# Editing a nanobody against toxin ParE1/3/4

The target was toxin ParE1/3/4 from Nitrosomonadales, possibly a single domain of it: MAKTAQLEFAEWARKDLLEIARYIARDNPQRARSFVNELRQQCTLLVEQPGLGVARPDLAEDLRQLPYERYLIFFSETDFGILVERVLHSARNLPQQFD

The starting nanobody, numbered sequentially rather than by an antibody scheme, was: QVQLQESGGGLVQAGGSLRLTCALSERTVRSYSLGWFRQPPGKEREFVASLSRVFGSTHYTDSVKGRFTISRDNAENTLYLQMNSLKTEDTAVYYCAASSKLDSSLEERYDYWGQGTQVTVSS

This is the structural model for those sequences.
Amino acid sequence: MAKTAQLEFAEWARKDLLEIARYIARDNPQRARSFVNELRQQCTLLVEQPGLGVARPDLAEDLRQLPYERYLIFFSETDFGILVERVLHSARNLPQQFD
Amino acid sequence: QVQLQESGGGLVQAGGSLRLTCALSERTVRSYSLGWFRQPPGKEREFVASLSRVFGSTHYTDSVKGRFTISRDNAENTLYLQMNSLKTEDTAVYYCAASSKLDSSLEERYDYWGQGTQVTVSS
Repeated sequence: MAKTAQLEFAEWARKDLLEIARYIARDNPQRARSFVNELRQQCTLLVEQPGLGVARPDLAEDLRQLPYERYLIFFSETDFGILVERVLHSARNLPQQFD
Repeated sequence: QVQLQESGGGLVQAGGSLRLTCALSERTVRSYSLGWFRQPPGKEREFVASLSRVFGSTHYTDSVKGRFTISRDNAENTLYLQMNSLKTEDTAVYYCAASSKLDSSLEERYDYWGQGTQVTVSS
């Protein structure tokens, strides 16, 4: 039986990670690589312990978040494990408007 | 539960403009992540644009960036797709869609769909 828990990154999360890496690499290419690896390691912890994240049903159904340094990892639980939806700088205002 | 109905499709010449409207059955347009998809003749349905409920961000497939604009009007409970500089390859049935989850380019993430409106762009 294949392992049931998988870690996947949505297209827009992969783009987020690339943008983070590019931003850091302007001054420190080695740190850009190490920091993205740290973010990925945080995501692998979520596969076994999704409870490490905080539920955000106010933002979207099934959405959870995990802070890491100045970033928020947004993820959802799926039938096969964890889908990382976005990785955003924590200084962004979320949500920007309440209805 | 929510029902969606597209309108505003039609025949337009290349280079022209058209605005699609999607009416939601309840005062809930801000409660959903919203998207537009299209199905060209003989092809599978494909992602066009989405609007995140929460982040306020928009996403577009590459072929429509700079020409199409997704927007909503909370007072009218309506989603729009403004289509400018239309090309013959934009010919398709356009569908609006809604999800209680985050927006996505994957149609499987959307639970509620309209019935579609035909857009035909003539050369």

All structures and outcomes here were computed, and none was confirmed by experiment.

## Candidate 1: positions 55 and 105

Changing F to I at position 55 and S to G at position 105 probably impaired binding, according to the prediction. The binder's F55, in the CDR2 loop, had rested against target F74 and L88, while S105, in CDR3, had hydrogen-bonded to target E11. The edited binder could not be placed reliably, and neither edit could be blamed alone. The starting design remained the current lead.

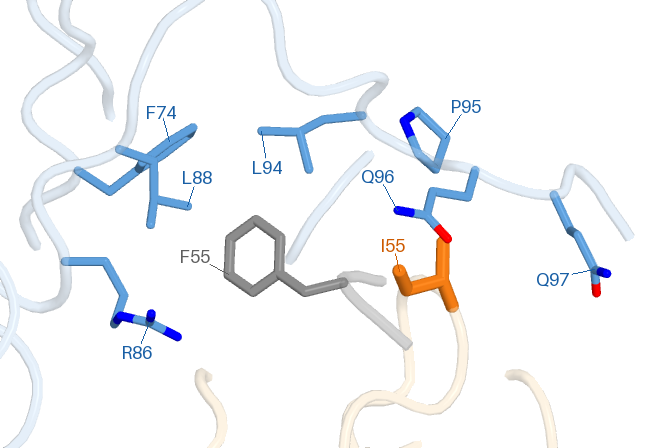
F to I at position 55, overlaid on the earlier pose, with the old side chain gray, the new one orange and target residues, including F74 and L88, blue. Dashes in these pictures mark polar contacts in a single prediction; a bond that most other predictions lack is treated as absent in the text.

## Candidate 2: positions 54 and 105

Scoring V to K at position 54 with S to G at position 105 suggested poorer predicted binding. The CDR2 valine had touched target L59, a greasy neighbor that may not suit charged lysine. With paired edits and an uncertain pose, that explanation was tentative. Neither edit was kept.

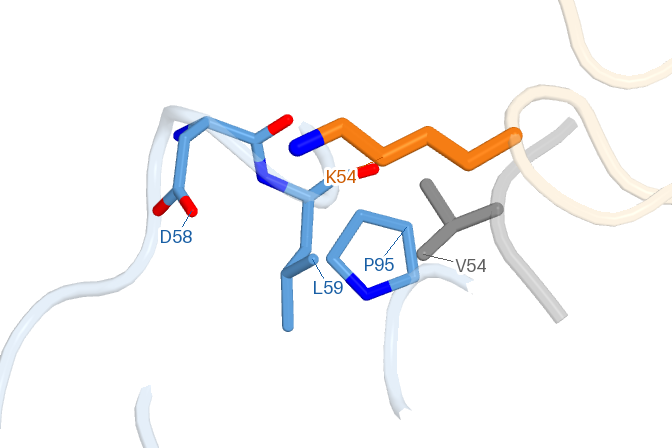
V to K at position 54, overlaid on the earlier pose near target D58, L59 and P95.

## Candidate 3: positions 53 and 105

With R to I at position 53 and S to G at position 105, the modelled association seemed to improve greatly. The CDR2 arginine had hydrogen-bonded to the backbone of target D58 and L59. Isoleucine only grazed target F98, and the glycine barely reached target E11 and W12.

The binder also shifted. Its V54 gained a backbone hydrogen bond with target Q96, its F55 met target P95, and its L102 traded target A60 for F74. Binder D103 lost its packing against target W12, but binder K65 no longer sat near the like charge of target K15. The benefit may have come from this repositioning more than from either new residue's own contacts. This became the current lead.

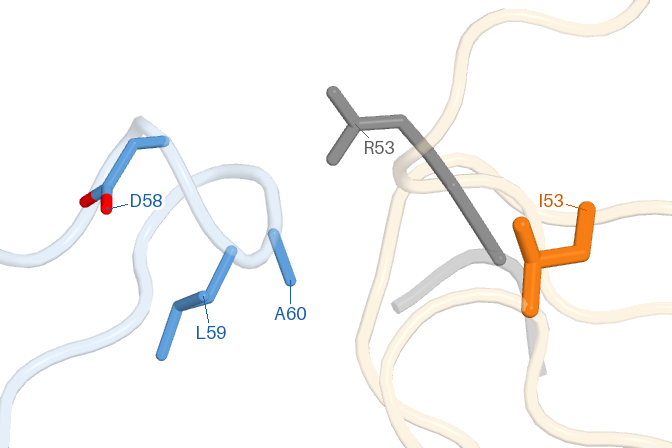
R to I at position 53, beside target D58, L59 and A60.

## Candidate 4: positions 59 and 104

My guess from the prediction was that H to M at position 59 with S to E at position 104 weakened binding sharply. The CDR2 histidine had leaned on target W12. The CDR3 serine had paired its backbone with target E11 and W12 and touched E85, which could repel a glutamate. No dependable pose emerged to check this, and both edits were dropped.

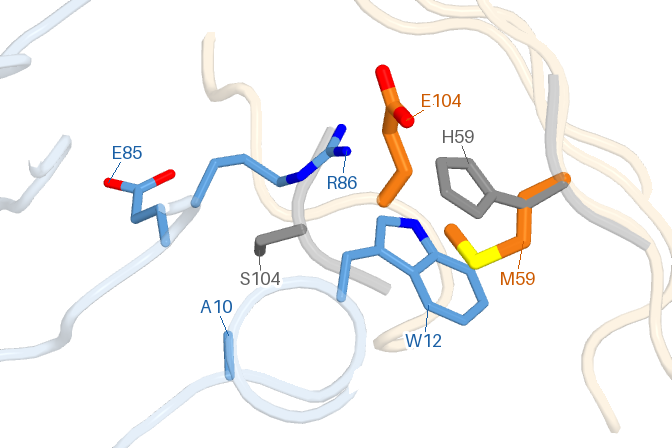
H to M at position 59 and S to E at position 104, overlaid on the earlier pose near target W12 and E85.

## Candidate 5: positions 32 and 55

Changing Y to V at position 32 and F to I at position 55 probably improved binding, as modelled. The CDR1 tyrosine had lacked a steady partner, whereas valine made a nonpolar contact with target A60. The phenylalanine had spread across target F74, L88 and N93 through Q96; of these, isoleucine retained only L88.

Binder S57 gained a hydrogen bond to target R86, while binder V54 let go of target P95 and Q96. The new contacts may have outweighed the losses, though neither edit could take sole credit. Both joined the current lead.

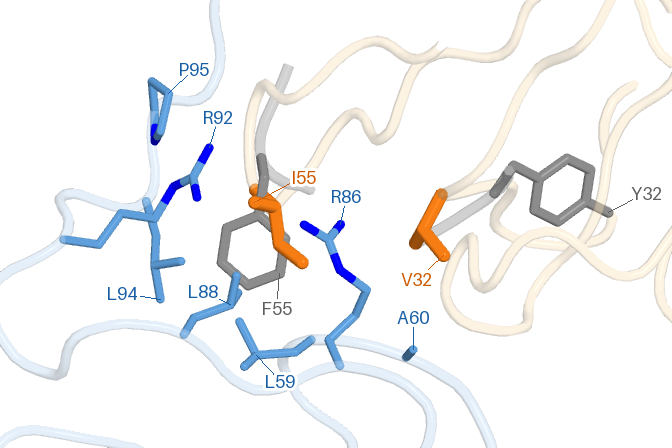
Y to V at position 32 and F to I at position 55, with target L59, A60, R86 and L88.

## Candidate 6: position 54

Scoring V to K at position 54, now alone, suggested far poorer predicted binding. Valine had still been resting on target L59, and the lysine variant found no trustworthy placement. A long, charged side chain apparently fitted badly against that leucine, so the edit was discarded.

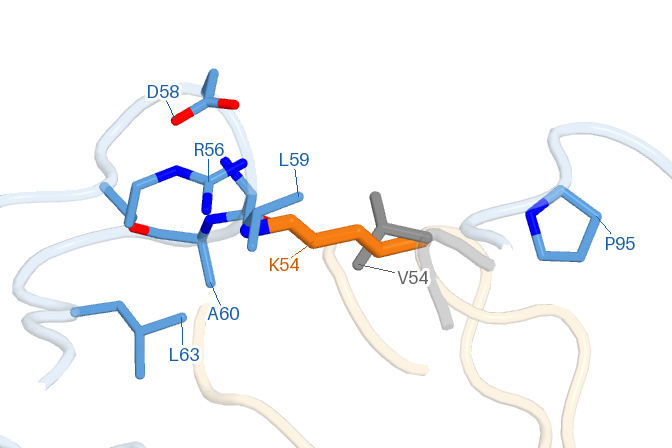
V to K at position 54, overlaid on the earlier pose near target R56, D58 and L59.

## Candidate 7: position 54

With V to T at position 54, the predicted association seemed to improve. Threonine has nearly valine's shape, with a hydroxyl replacing a methyl group. It preserved the packing against target L59 and added a hydrogen bond to that residue's backbone, a plausible source of the gain. Binder L102 also regained target A60. This became the current lead.

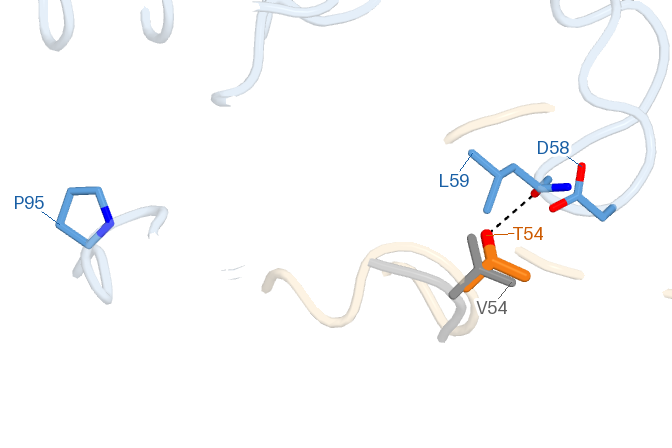
V to T at position 54, beside target D58, L59 and P95.

## Candidate 8: position 104

My guess was that S to K at position 104 greatly weakened binding, going by the prediction. Lysine might have seemed a natural partner for target E85, but the complex became uncertain. With its backbone bonded to target E11 and W12, this position may have had room only for something small. Serine stayed.

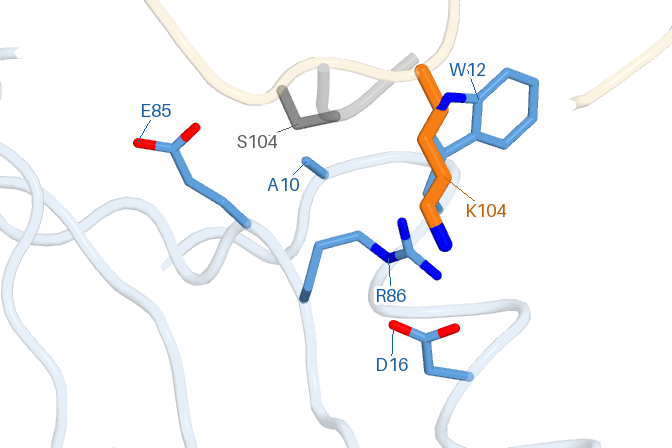
S to K at position 104, overlaid on the earlier pose near target W12, E85 and R86.

## Candidate 9: position 105

Changing G to Y at position 105 probably impaired binding severely, in the model. Tyrosine pressed against target E11 and W12, which glycine had only brushed, and the binder moved. Despite some new contacts elsewhere, its L102 lost target L63 and R86, and its D103 lost a hydrogen bond to target W12. Accommodating the ring seemed to unseat the neighboring loop residues, and glycine was retained.

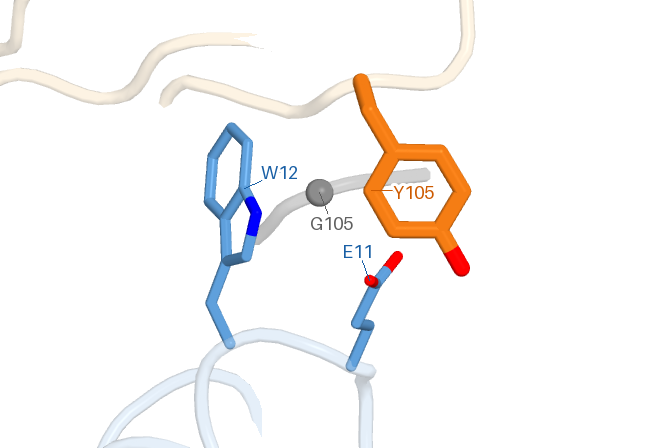
G to Y at position 105, beside target E11 and W12.

## Candidate 10: positions 102 and 104

Scoring L to F at position 102 with S to R at position 104 suggested much poorer predicted binding. The leucine had nestled among target A60, L63, E85 and R86, with the serine also against E85. Enlarging both may have crowded CDR3, although the pose was too uncertain to show it. The pair was dropped.

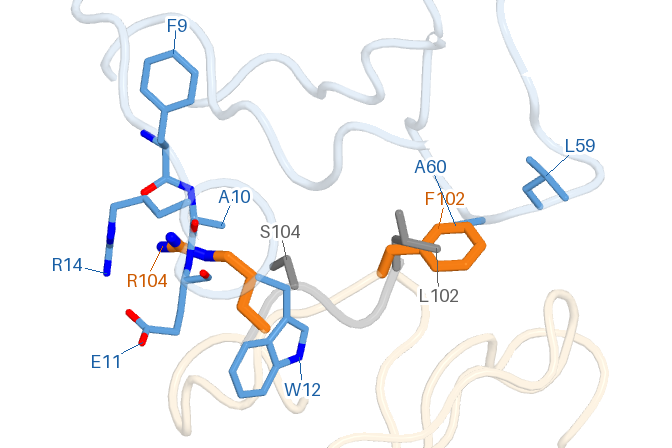
L to F at position 102 and S to R at position 104, overlaid on the earlier pose near target E11, W12 and A60.

## Candidate 11: positions 57 and 101

With S to T at position 57 and K to S at position 101, the computed association seemed to deteriorate sharply. The CDR2 serine had hydrogen-bonded to target R86, and the CDR3 lysine had formed a salt bridge with target E61. No reliable structure resulted, but a neutral residue could not have preserved that charge pairing. Neither edit was kept.

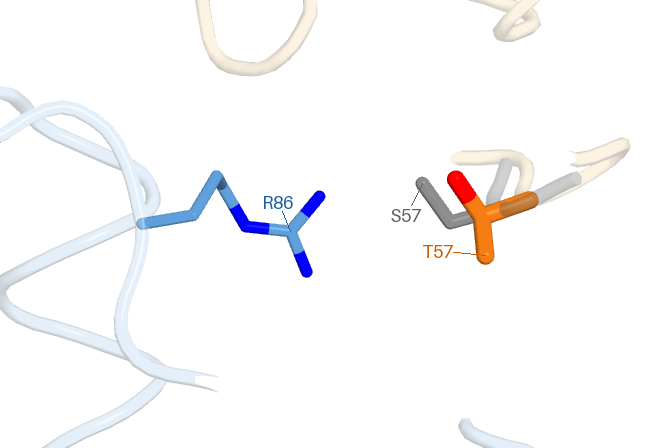
S to T at position 57, overlaid on the earlier pose beside target R86.

## Candidate 12: positions 54 and 104

My reading of the prediction was that T to L at position 54 with S to F at position 104 weakened binding greatly. Leucine lacked a hydroxyl to offer the backbone of target L59, and phenylalanine brought bulk where serine had fitted against target E85. Either could have explained the unresolved pose, and the current lead stood.

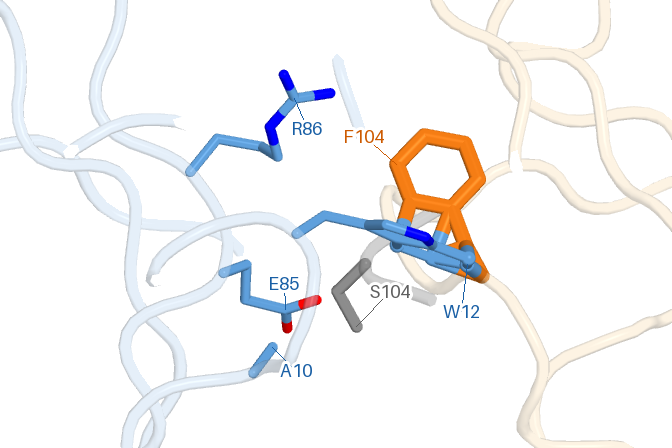
S to F at position 104, with target A10, W12, E85 and R86.

## Candidate 13: position 101

Changing K to S at position 101 alone probably impaired binding heavily, as computed. The binder again had no convincing placement, suggesting that the salt bridge to target E61 mattered. This edit was enough to account for candidate 11, leaving the effect of threonine at position 57 unknown. Lysine stayed.

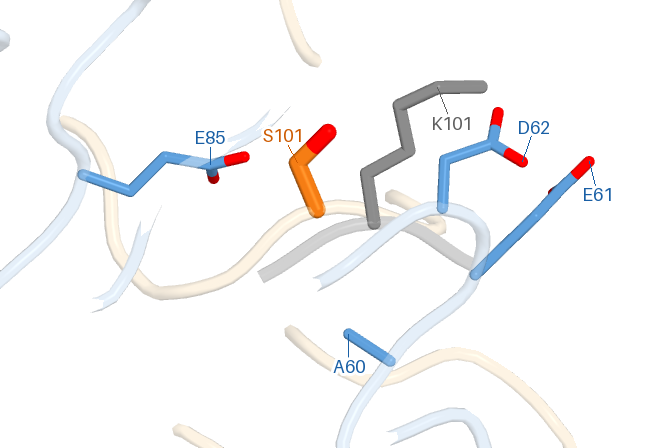
K to S at position 101, overlaid on the earlier pose near target E61, D62 and E85.

## Candidate 14: position 58

Scoring T to R at position 58 suggested essentially unchanged predicted binding. The CDR2 threonine had only skimmed target Q97, and arginine found no lasting partner. The position seemed peripheral, and the edit was not carried forward.

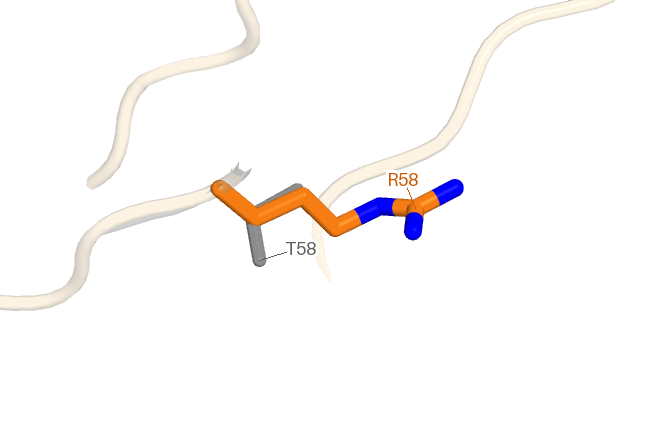
T to R at position 58, with no target residue near enough to draw.

## Candidate 15: positions 100 and 102

With S to G at position 100 and L to F at position 102, the modelled association seemed to deteriorate. In CDR3, glycine kept the backbone pairing with target E61 but lost serine's additional hydrogen bond and packing there. Phenylalanine kept leucine's partners and added target F74. Meanwhile, binder I55 lost target L88 and binder S57 lost target R86. The ring's extra reach apparently did not cover these costs, and both edits were dropped.

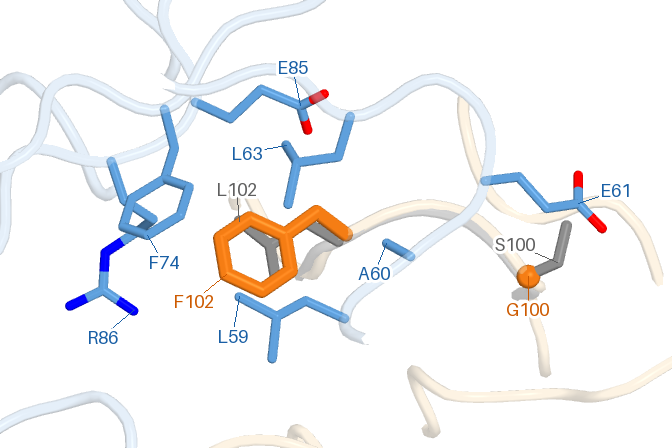
S to G at position 100 and L to F at position 102, with target E61, L63, F74 and R86.

## Candidate 16: positions 54 and 105

My guess from the model was that T to I at position 54 with G to I at position 105 weakened binding drastically. The pair removed the hydroxyl beside target L59 and added bulk near target E11 and W12. Both echoed earlier trouble, but the pose was unreliable and their effects could not be separated. The current lead stood.

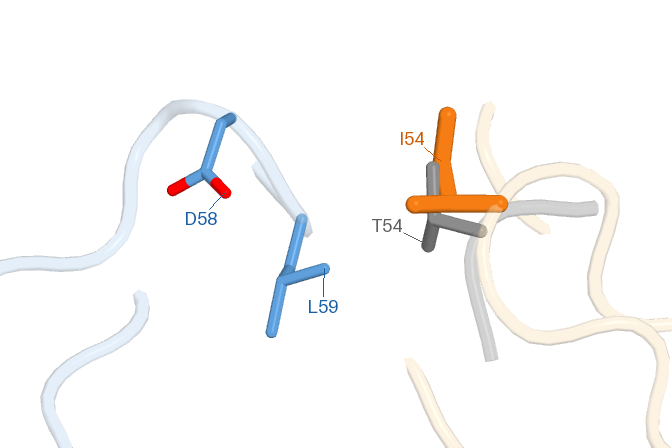
T to I at position 54, overlaid on the earlier pose beside target D58 and L59.

## Candidate 17: positions 102 and 109

Changing L to I at position 102 and R to Y at position 109 probably impaired binding greatly, by prediction. The CDR3 arginine had hydrogen-bonded to target S76, lain against L83 and formed a salt bridge with E85. Tyrosine lacked its charge, while isoleucine's different branching may have fitted poorly near target L63. The model settled on no clear arrangement, and neither edit was kept.

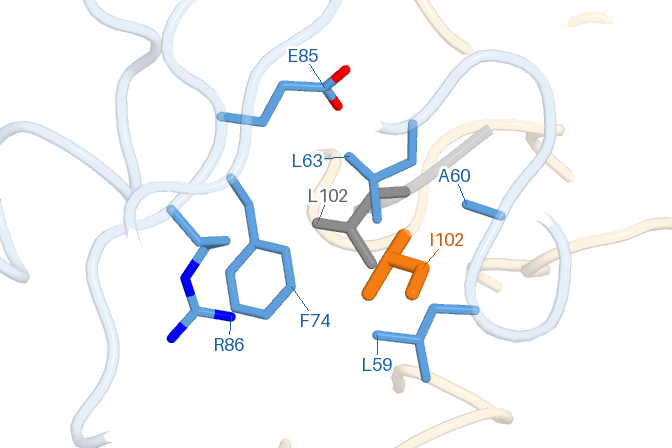
L to I at position 102, overlaid on the earlier pose near target A60, L63, E85 and R86.

## What the predictions favored

Candidate 7 was the best overall, with far better predicted binding than the start and a confidently modelled interface. It carried Y to V at position 32, R to I at 53, V to T at 54, F to I at 55 and S to G at 105.

Its sequence was: QVQLQESGGGLVQAGGSLRLTCALSERTVRSVSLGWFRQPPGKEREFVASLSITIGSTHYTDSVKGRFTISRDNAENTLYLQMNSLKTEDTAVYYCAASSKLDSGLEERYDYWGQGTQVTVSS

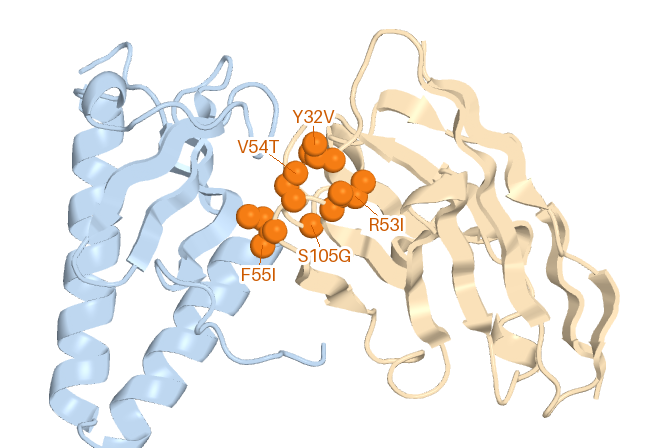
The final complex, with the target pale blue, the binder pale orange and the side chains that differ from the start as orange spheres.

CDR3 carried much of the interface. The predictions favored positive side chains at binder positions 101 and 109, facing target E61 and E85, although only 101 was tested alone. They also favored small residues beside target E11 and W12: serine at 104 and glycine at 105. Paired edits gave weaker support for serine at 100, bonded to target E61, and leucine at 102, against target A60 and L63.

In the other loops, the predictions favored compact side chains: valine at 32 against target A60, isoleucine at 55 against target L59 and L88, and, most clearly, threonine at 54, which both touched target L59 and bonded to its backbone. They argued against lysine at 54, bulk at 104 or 105, and removing the charge at 101.